Q: A lysine sits in a loop just past a helix in 40S ribosomal protein S24. What does an antibody Fv need to recognize this site?

Target sequence: MNDTVTIRTRKFMSNRLLQRKQMVIDVLHPGKATVPKTEIREKLAIMYKTTPDVIFVFGFRTHFGGGKTTGFGMIYDSLDYAKKNEPKHRLARHGLYEKKKTSRKQRKECKNRMKKVRGTAKANVGAGKK

Starting Fv: VH: EVQLVESGAEVKKPGSSVKVSCKASGDSFSEYIISWVRQAPGQGLEWMGGIFLILDKINYAQKFQGRVTITADESTSTAYMELSSLRSEDTAVYYCARENYDPSSSSYATLYMDVWGQGTTVTVSS VL: QSALTQPASVSGSLGQSVTISCTGSSSILGRYSGRSWYQQHPGKAPNLMIYDTKRASGVSNRFSGSKSGNTASLTISGLQAEDEADYYCSSLAKNLNDVFGGGTKLTVL

Folding the sequences together gives this model.
């Protein structure tokens, strides 16, 4: 069985509004498990002589029978444009964004405060807050 | 069946500039990576820079940063390399080459120069 | 001091085999880029022989490429007079620029 992983791109287009290139990615991996996204990004970075941090890949689906997987790729003109235009959930999956979680206690306190406001007072929910 | 044809030999004075052209035959010039490689007499190959046309991206070797300008005209399928502030050590043969990649290589990817121009001799002398 | 180190010269007799090495420094993009090999006869442009470990189209099966760690090797078996030439390896540096080795002159005795 061949150990080679082949990456091909098609439907390549420029999106000047979002300062990126967009494409469909075909991954040929006969006899192998699904290829990690980090490996796909690294191969694309070499193919397009850029760095993996401006490459975002997603939406991979393996064809019935295995050995071929199809997905989408975005290559941004710079990291600044990627941080500006890429959805935050994809930035987080690529280690470029971290969302702070609100504590359970804070959520309960906010809920209780809203109950009091709904009753009689309409002004100053959370008065003195930022 | 792709061929790269470079412009003719040039003799230049120190301090001047030279612009070498590289005309591609065949389809799909907009998908090419065109690299520029020079070779001084009796010396090895030295990569100067390259242009990845589909990405509008240009890379320069640090040694030539600030002196080399690589451009392309897609309507004529021609790449250009301009080297300014010429010195005698810039006397060399200047090649253009098409870079291609092997997406199925045993490494993640392998870049290689599969088509070369015939070379343009640039002589810098007083 | 090239980031890719080749011997300056190698020699072999007609019919024998020779191997030319190409060792990358830490500045070479190791696992993500293979090595390519070019043959250059005097007065001619370089000609692609091997990319990674594969022969370019039209290249004799006497030429083979291999790699181990940060060293790639070009082996020429059954040496013929026309194999006398300069040989260059190339690879990508970590900054994604192309790099050539210093070249190896092959003399066929």
């Amino acid at each position: 069985m061949n150990d080679t992983v082949t990456i091909r791109t098609r439907k390549f287009m420029s999106n000047r509004l979002l300062q990126r290139k967009q494409m469909v990615i075909d991954v040929l991996h006969p006899g192998k498990a699904t290829v990690p996204k980090t490996e796909i990004r690294e191969k694309l970075a070499i193919m397009y002589k850029t760095t993996p941090d401006v490459i975002f890949v997603f939406g991979f689906r393996t064809h019935f029978g295995g050995g071929k997987t199809t997905g989408f790729g975005m290559i941004y003109d710079s990291l600044d444009y990627a941080k500006k235009n890429e959805p935050k959930h994809r930035l987080a999956r690529h280690g470029l964004y971290e969302k702070k979680k609100t504590s359970r206690k804070q959520r309960k306190e906010c809920k209780n405060r809203m109950k009091k406001v709904r009753g009689t007072a309409k002004a100053n929910v959370g008065a003195g807050k930022k | 069946e792709v061929q790269l044809v470079e412009s003719g030999a040039e003799v230049k004075k120190p301090g001047s500039s030279v612009k070498v052209s590289c005309k591609a035959s065949g389809d799909s010039f907009s998908e090419y990576i065109i690299s520029w490689v020079r070779q001084a007499p009796g010396q090895g190959l030295e990569w100067m820079g390259g242009i990845f046309l589909i990405l509008d991206k240009i890379n320069y070797a640090q040694k030539f940063q600030g002196r080399v300008t690589i451009t392309a005209d897609e309507s004529t399928s021609t790449a250009y390399m301009e080297l300014s502030s010429l010195r005698s050590e810039d006397t060399a043969v200047y090649y253009c080459a098409r870079e291609n990649y092997d997406p199925s290589s045993s490494s993640y990817a392998t870049l290689y120069m599969d088509v070369w121009g015939q070379g343009t001799t640039v002589t810098v002398s007083s | 001091q090239s980031a890719l180190t080749q011997p300056a010269s190698v020699s072999g007799s007609l019919g024998q085999s020779v191997t030319i090495s190409c060792t990358g420094s830490s500045s070479i993009l190791g696992r993500y880029s293979g090595r390519s090999w070019y043959q250059q006869h005097p007065g001619k442009a370089p000609n692609l022989m091997i990319y990674d470990t594969k022969r370019a189209s039209g290249v004799s099966n006497r030429f083979s490429g291999s790699k181990s760690g940060n060293t790639a090797s070009l082996t020429i078996s059954g040496l013929q007079a026309e194999d006398e030439a300069d040989y260059y390896c190339s690879s990508l540096a970590k900054n994604l620029n192309d790099v050539f080795g210093g070249g190896t002159k092959l003399t066929v005795l």

A: The structures and binding outcomes here are model predictions, so experiments might show otherwise. H: and L: mark the antibody's heavy and light chains, and unprefixed residues are the target's. Numbering is sequential along each chain, not an antibody scheme.

Q: The starting Fv has no reliable placement on the target. If we introduce H:Asp56→Ile, should we expect improvement?

A: No, expect a decline. The placement stays uncertain, so contacts cannot explain why. H:Asp56 stays.

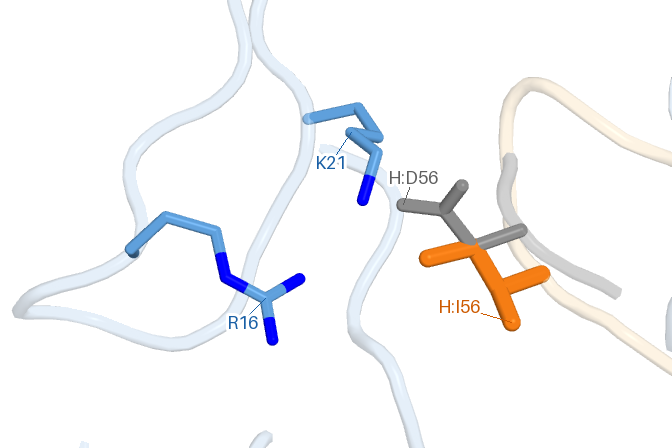
H:Asp56→Ile, with the old side chain gray, the new one orange, and target Arg16 and Lys21 blue. These views use one predicted model apiece and draw its polar contacts as dashes; some don't hold up in repeat predictions, and the text doesn't count them.

Q: The contacts of L:Leu96, in CDR-L3, are equally uncertain. Does L:Leu96→Tyr undermine the starting design?

A: No, predicted binding is far better, and this becomes the best design so far. The tyrosine lies against Ala45, Ile46 and the loop from Lys49 to Pro52. Its broad ring probably anchors the Fv where helix meets loop.

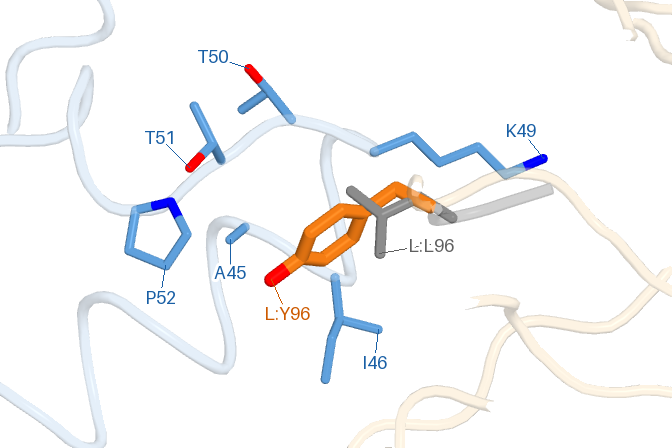
L:Leu96→Tyr with target Ala45, Ile46 and Lys49 through Pro52.

Q: H:Ile54 touches Phe12, and H:Pro103 shares a backbone hydrogen bond with Ile7. Could H:Ile54→Trp with H:Pro103→Tyr cost some grip?

A: Yes, the modelled grip loosens, and neither is kept. The tryptophan meets Tyr48, and the tyrosine meets Thr6, Ile7 and Met47 without that hydrogen bond. The rings may be too bulky, though either could be responsible.

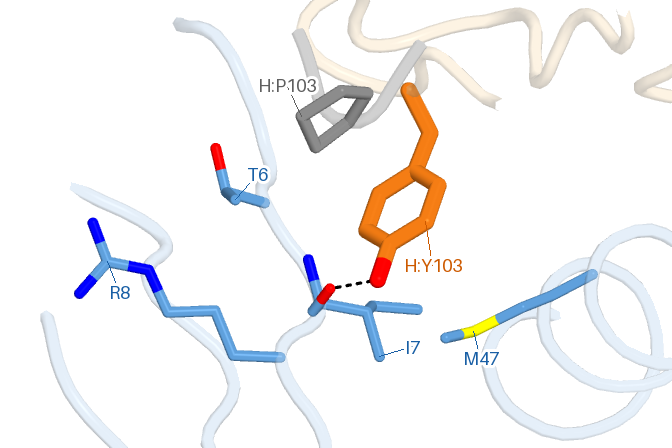
H:Pro103→Tyr with target Thr6, Ile7, Arg8 and Met47, the old binder overlaid on the new pose.

Q: In CDR-H3, H:Tyr101 touches Met47, and H:Leu111 touches Ile46 and Lys49. I'm deciding whether to order H:Tyr101→Gln with H:Leu111→Asn. Does it bind better or worse?

A: Far worse, by prediction. The glutamine still touches Met47 and hydrogen-bonds to its backbone, but the asparagine only grazes Lys49. L:Tyr32 loses Glu39, Glu42 and Lys43, while H:Asp56 gains a salt bridge to Lys21. The pair probably gives up too much hydrophobic surface.

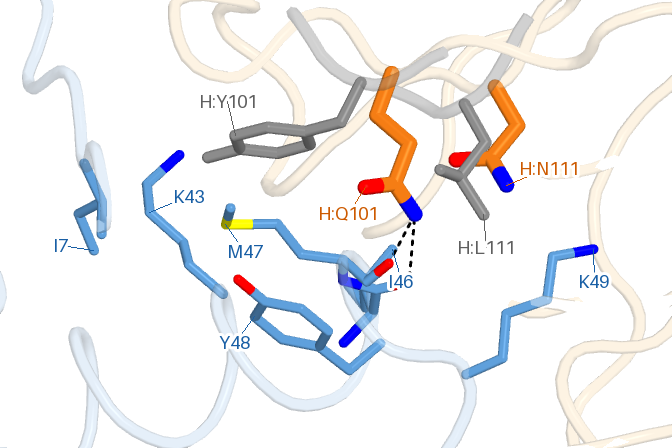
H:Tyr101→Gln and H:Leu111→Asn with target Ile46, Met47 and Lys49.

Q: H:Phe52, in CDR-H2, rests against Tyr48 and Lys49. Which way does affinity move with H:Phe52→Thr?

A: Upward in the model, so it is carried forward. Threonine touches Tyr48 and hydrogen-bonds to its backbone. H:Leu55 gains Thr50 and Ile75, and H:Asp56 forms a salt bridge with Lys21, suggesting that a smaller residue lets the loop settle closer.

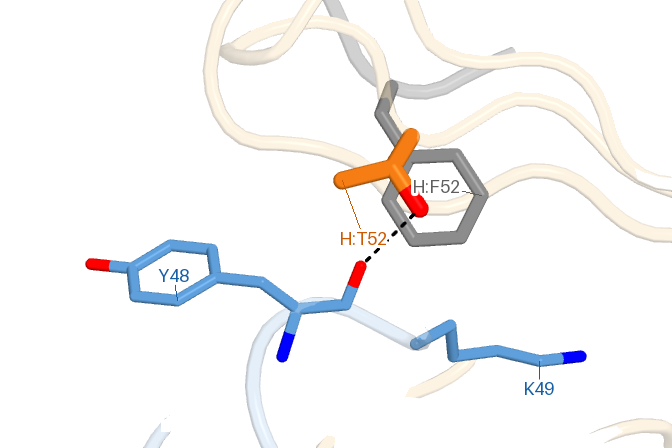
H:Phe52→Thr with target Tyr48 and Lys49.

Q: H:Glu99 lies against Lys49 and forms a salt bridge with it. Should we expect H:Glu99→Leu to help?

A: No, expect no meaningful change, so the glutamate stays. Leucine still touches Lys49, H:Ile33 gains Tyr48, and the L:Tyr96 backbone hydrogen-bonds to Lys49. These may offset the lost bridge.

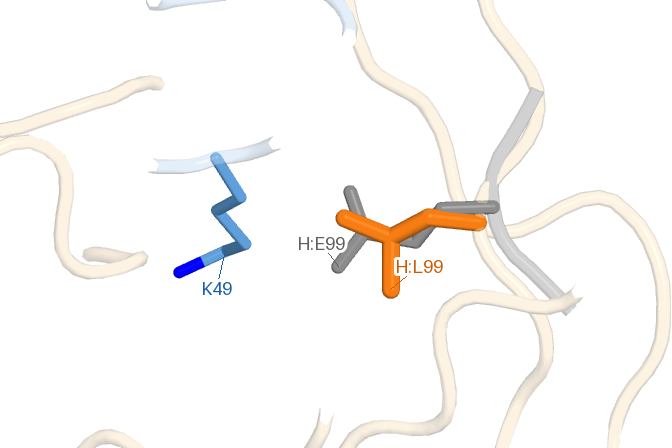
H:Glu99→Leu with target Lys49.

Q: Does H:Leu111→Phe, at the contact with Ile46 and Lys49, undermine the best design so far?

A: Yes, predicted binding falls sharply. The ring touches the same residues, but L:Leu92 loses Ile46, L:Tyr32 loses Glu42, and H:Asp56 loses its bridge to Lys21. The extra bulk probably disturbs how both chains sit.

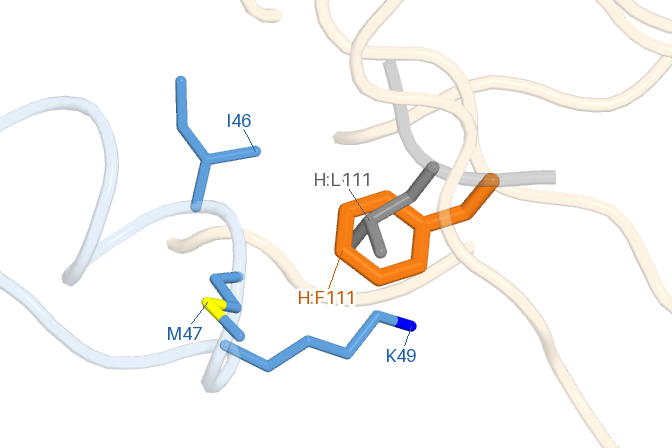
H:Leu111→Phe with target Ile46, Met47 and Lys49.

Q: H:Ser104 only brushes Thr4 and Thr6. Could H:Ser104→His loosen the grip?

A: No, the computed grip stays about as before, and serine remains. Histidine hydrogen-bonds to Arg8, H:Ala109 reaches Lys43, and L:Arg31 pairs with Glu42, but L:Tyr96 loses a hydrogen bond to Glu42. The changes may cancel.

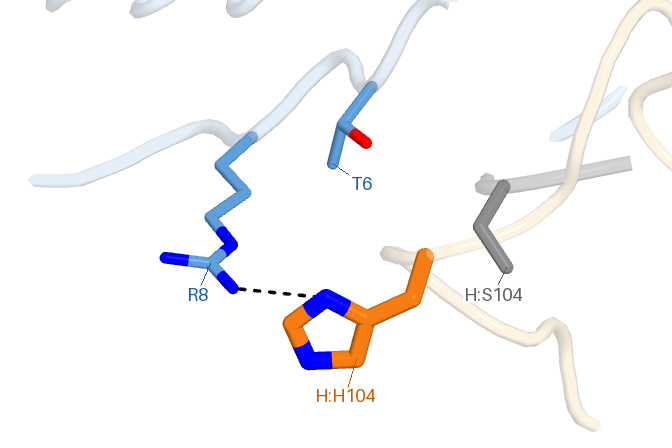
H:Ser104→His with target Thr6 and Arg8, the old binder overlaid on the new pose.

Q: L:Asp98 also forms a salt bridge with Lys49. Before I order L:Asp98→Gly, does it bind better or worse?

A: Neither; it is predicted to be about the same, and aspartate stays. Glycine hardly reaches Lys49, so this bridge seems dispensable, perhaps because H:Glu99 offers another negative charge.

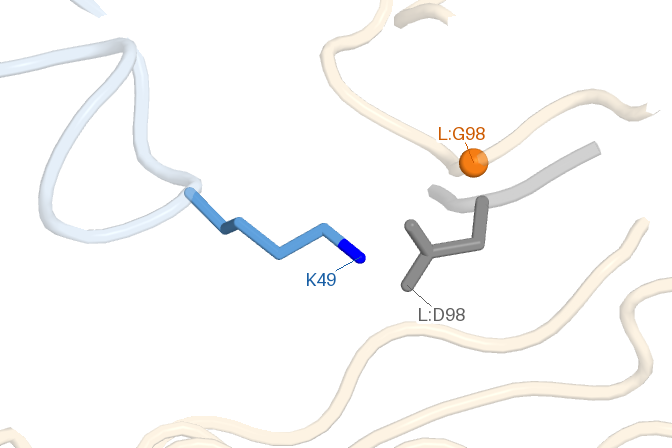
L:Asp98→Gly with target Lys49.

Q: H:Thr52 hydrogen-bonds to Tyr48's backbone. L:Tyr96 hydrogen-bonds to Glu42 and covers Ala45, Ile46 and Thr50 through Pro52. Is H:Thr52→Leu with L:Tyr96→Leu better, worse or the same?

A: Far worse in the model. H:Leu52 touches Tyr48 without the hydrogen bond, and L:Leu96 reaches only Lys49 and Thr50. H:Ile54 loses Tyr48, and H:Leu55 loses Thr50. Given the earlier gain from tyrosine alone, its removal probably matters, though both mutations may contribute.

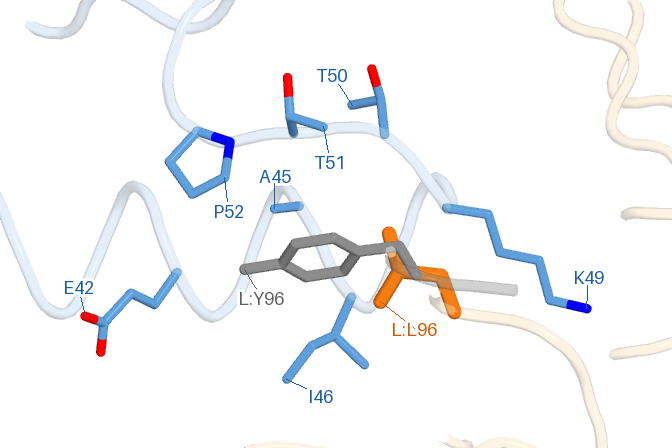
L:Tyr96→Leu with target Glu42, Ala45, Ile46 and Lys49 through Pro52.

Q: Which way does affinity move if L:Asp98→Trp replaces that salt-bridge partner of Lys49?

A: Downward, by prediction. Tryptophan scarcely meets Lys49. L:Tyr96 gains contact with Lys49 and a hydrogen bond to Thr50's backbone, but H:Thr52 and H:Asn59 lose their bonds to the target backbone, and L:Leu29 loses Ile46. Since glycine is tolerated, bulk is a likelier cause than lost charge.

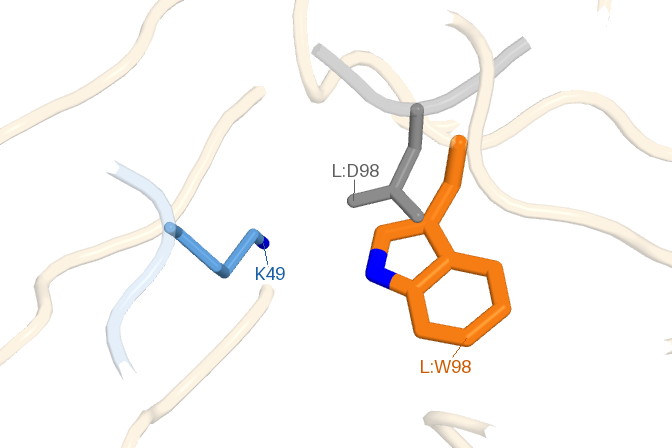
L:Asp98→Trp with target Lys49.

Q: In the best design so far, H:Pro103 rests against Thr6. Should we expect improvement from H:Pro103→Ala?

A: No, expect little change, so it is not adopted. The alanine's backbone hydrogen-bonds to Lys43, H:Ser104 takes up Thr6, and H:Asp56 pairs with Arg16. Proline's rigid ring appears unnecessary.

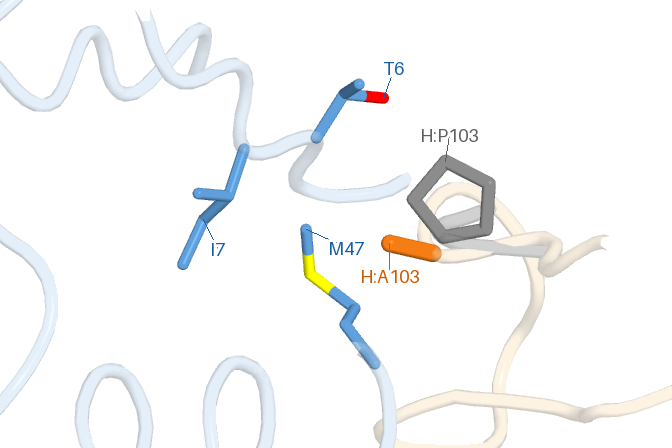
H:Pro103→Ala with target Thr6, Ile7 and Met47.

Q: That proline touches Thr6, while L:Arg31 has no consistent target contact. Does H:Pro103→Asp with L:Arg31→Lys undermine the design?

A: No, predicted binding improves, and both are carried forward. Aspartate keeps Thr6, hydrogen-bonds to Ile7's backbone and forms a salt bridge with Lys43, while H:Tyr101 gains Ile46. L:Lys31 finds no lasting partner. The new charge pairing may help, but neither mutation is tested alone.

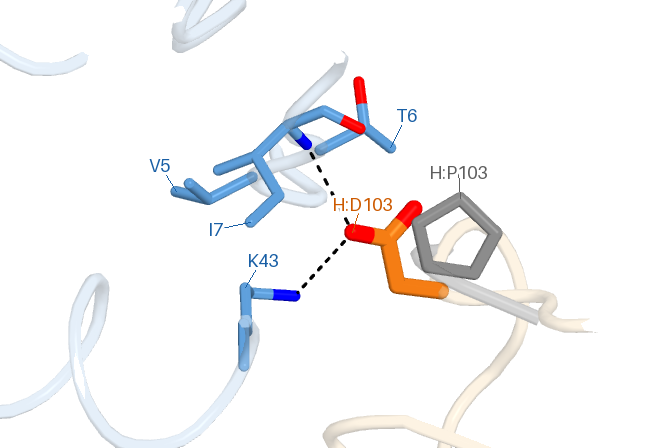
H:Pro103→Asp with target Val5, Thr6, Ile7 and Lys43.

Q: H:Tyr101 now covers Ile46 and Met47. H:Tyr108 touches Glu39, and its backbone hydrogen-bonds to Lys43. Could H:Tyr101→Ile with H:Tyr108→Lys cost some grip?

A: Yes, the predicted grip loosens. Isoleucine keeps both contacts, but the new lysine only skims Lys43. H:Asp103 loses its salt bridge, although new backbone hydrogen bonds link it and H:Ser105 to Lys43, and H:Ser106 to Asp3. Positive charge near Lys43 may be unwelcome, but the two mutations' effects cannot be separated.

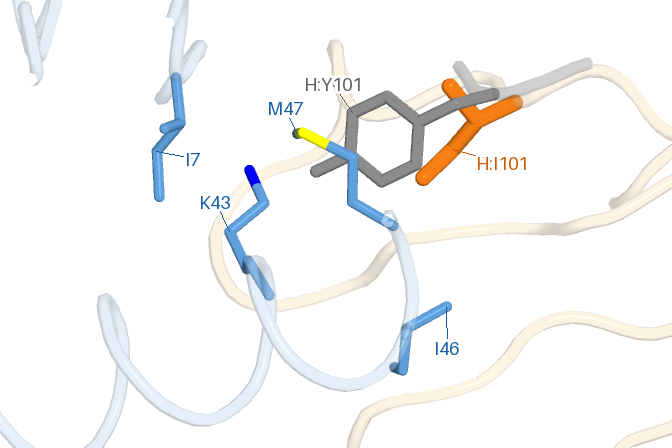
H:Tyr101→Ile with target Ile7, Lys43, Ile46 and Met47.

Q: I'm considering ordering H:Thr52→Val, at the residue that hydrogen-bonds to Tyr48's backbone. Does it bind better or worse?

A: Neither; computed binding is about the same, and threonine stays. Valine touches Tyr48 and Lys49 without that bond, and L:Tyr96 gains Lys49. A small, branched shape probably matters more than the hydroxyl.

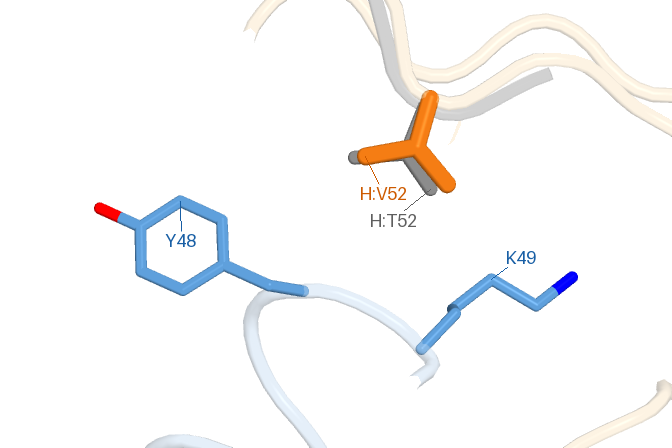
H:Thr52→Val with target Tyr48 and Lys49.

Q: Is H:Tyr108→Phe, at the contact with Glu39 and Lys43, better, worse or the same?

A: About the same by prediction, so tyrosine remains. Phenylalanine makes no persistent target contact, suggesting that the tyrosine's contacts add little.

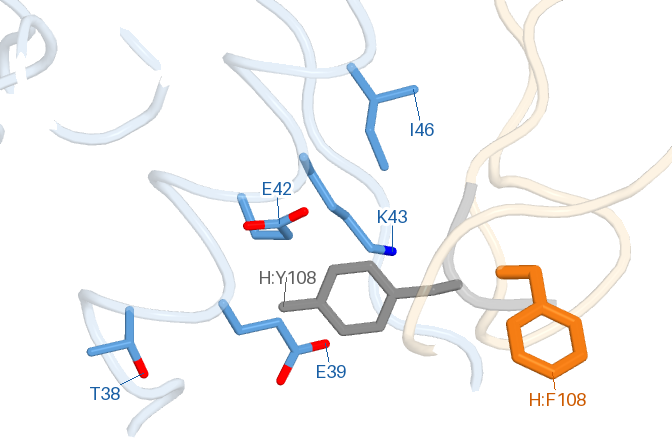
H:Tyr108→Phe with target Glu39, Glu42 and Lys43.

Q: Which design comes out best overall?

A: The one carrying H:Phe52→Thr, H:Pro103→Asp, L:Arg31→Lys and L:Leu96→Tyr. It is predicted to bind far better than the start, with a confidently modelled interface.

Its sequence: VH: EVQLVESGAEVKKPGSSVKVSCKASGDSFSEYIISWVRQAPGQGLEWMGGITLILDKINYAQKFQGRVTITADESTSTAYMELSSLRSEDTAVYYCARENYDDSSSSYATLYMDVWGQGTTVTVSS VL: QSALTQPASVSGSLGQSVTISCTGSSSILGKYSGRSWYQQHPGKAPNLMIYDTKRASGVSNRFSGSKSGNTASLTISGLQAEDEADYYCSSLAKNYNDVFGGGTKLTVL

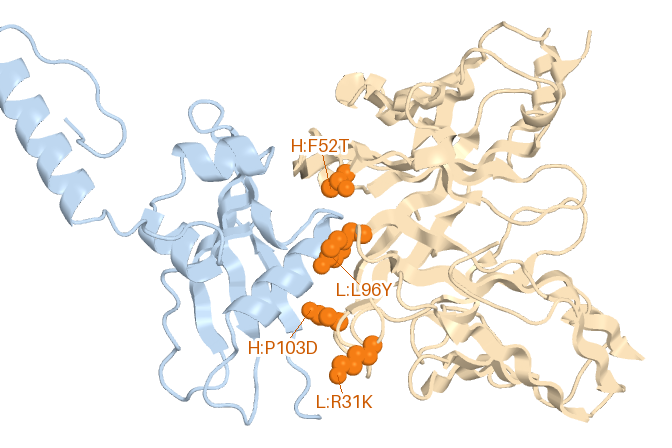
The whole final complex, with the target pale blue, the binder pale orange, and side chains that differ from the start as orange spheres.

Q: What does this target want from a binder?

A: The predictions favor a close hydrophobic fit around Ile46 and the following loop. That means tyrosine at L:96, spanning helix and loop, and leucine at H:111, with H:Tyr101 covering Ile46 and Met47. They favor a small, branched residue at H:52, while H:Ile54 and H:Leu55 cover Phe12 and Tyr48. Aspartate at H:103, facing Lys43, also looks useful, though its evidence comes from a paired mutation.

Lys49 has two acidic partners, H:Glu99 and L:Asp98, yet either charge can go individually with little predicted effect. The clearest thing to avoid is aromatic bulk at H:52, H:111 or L:98. Paired variants warn, less certainly, against large rings at H:54 and H:103, polar amides at H:101 and H:111, and isoleucine at H:101 combined with lysine at H:108.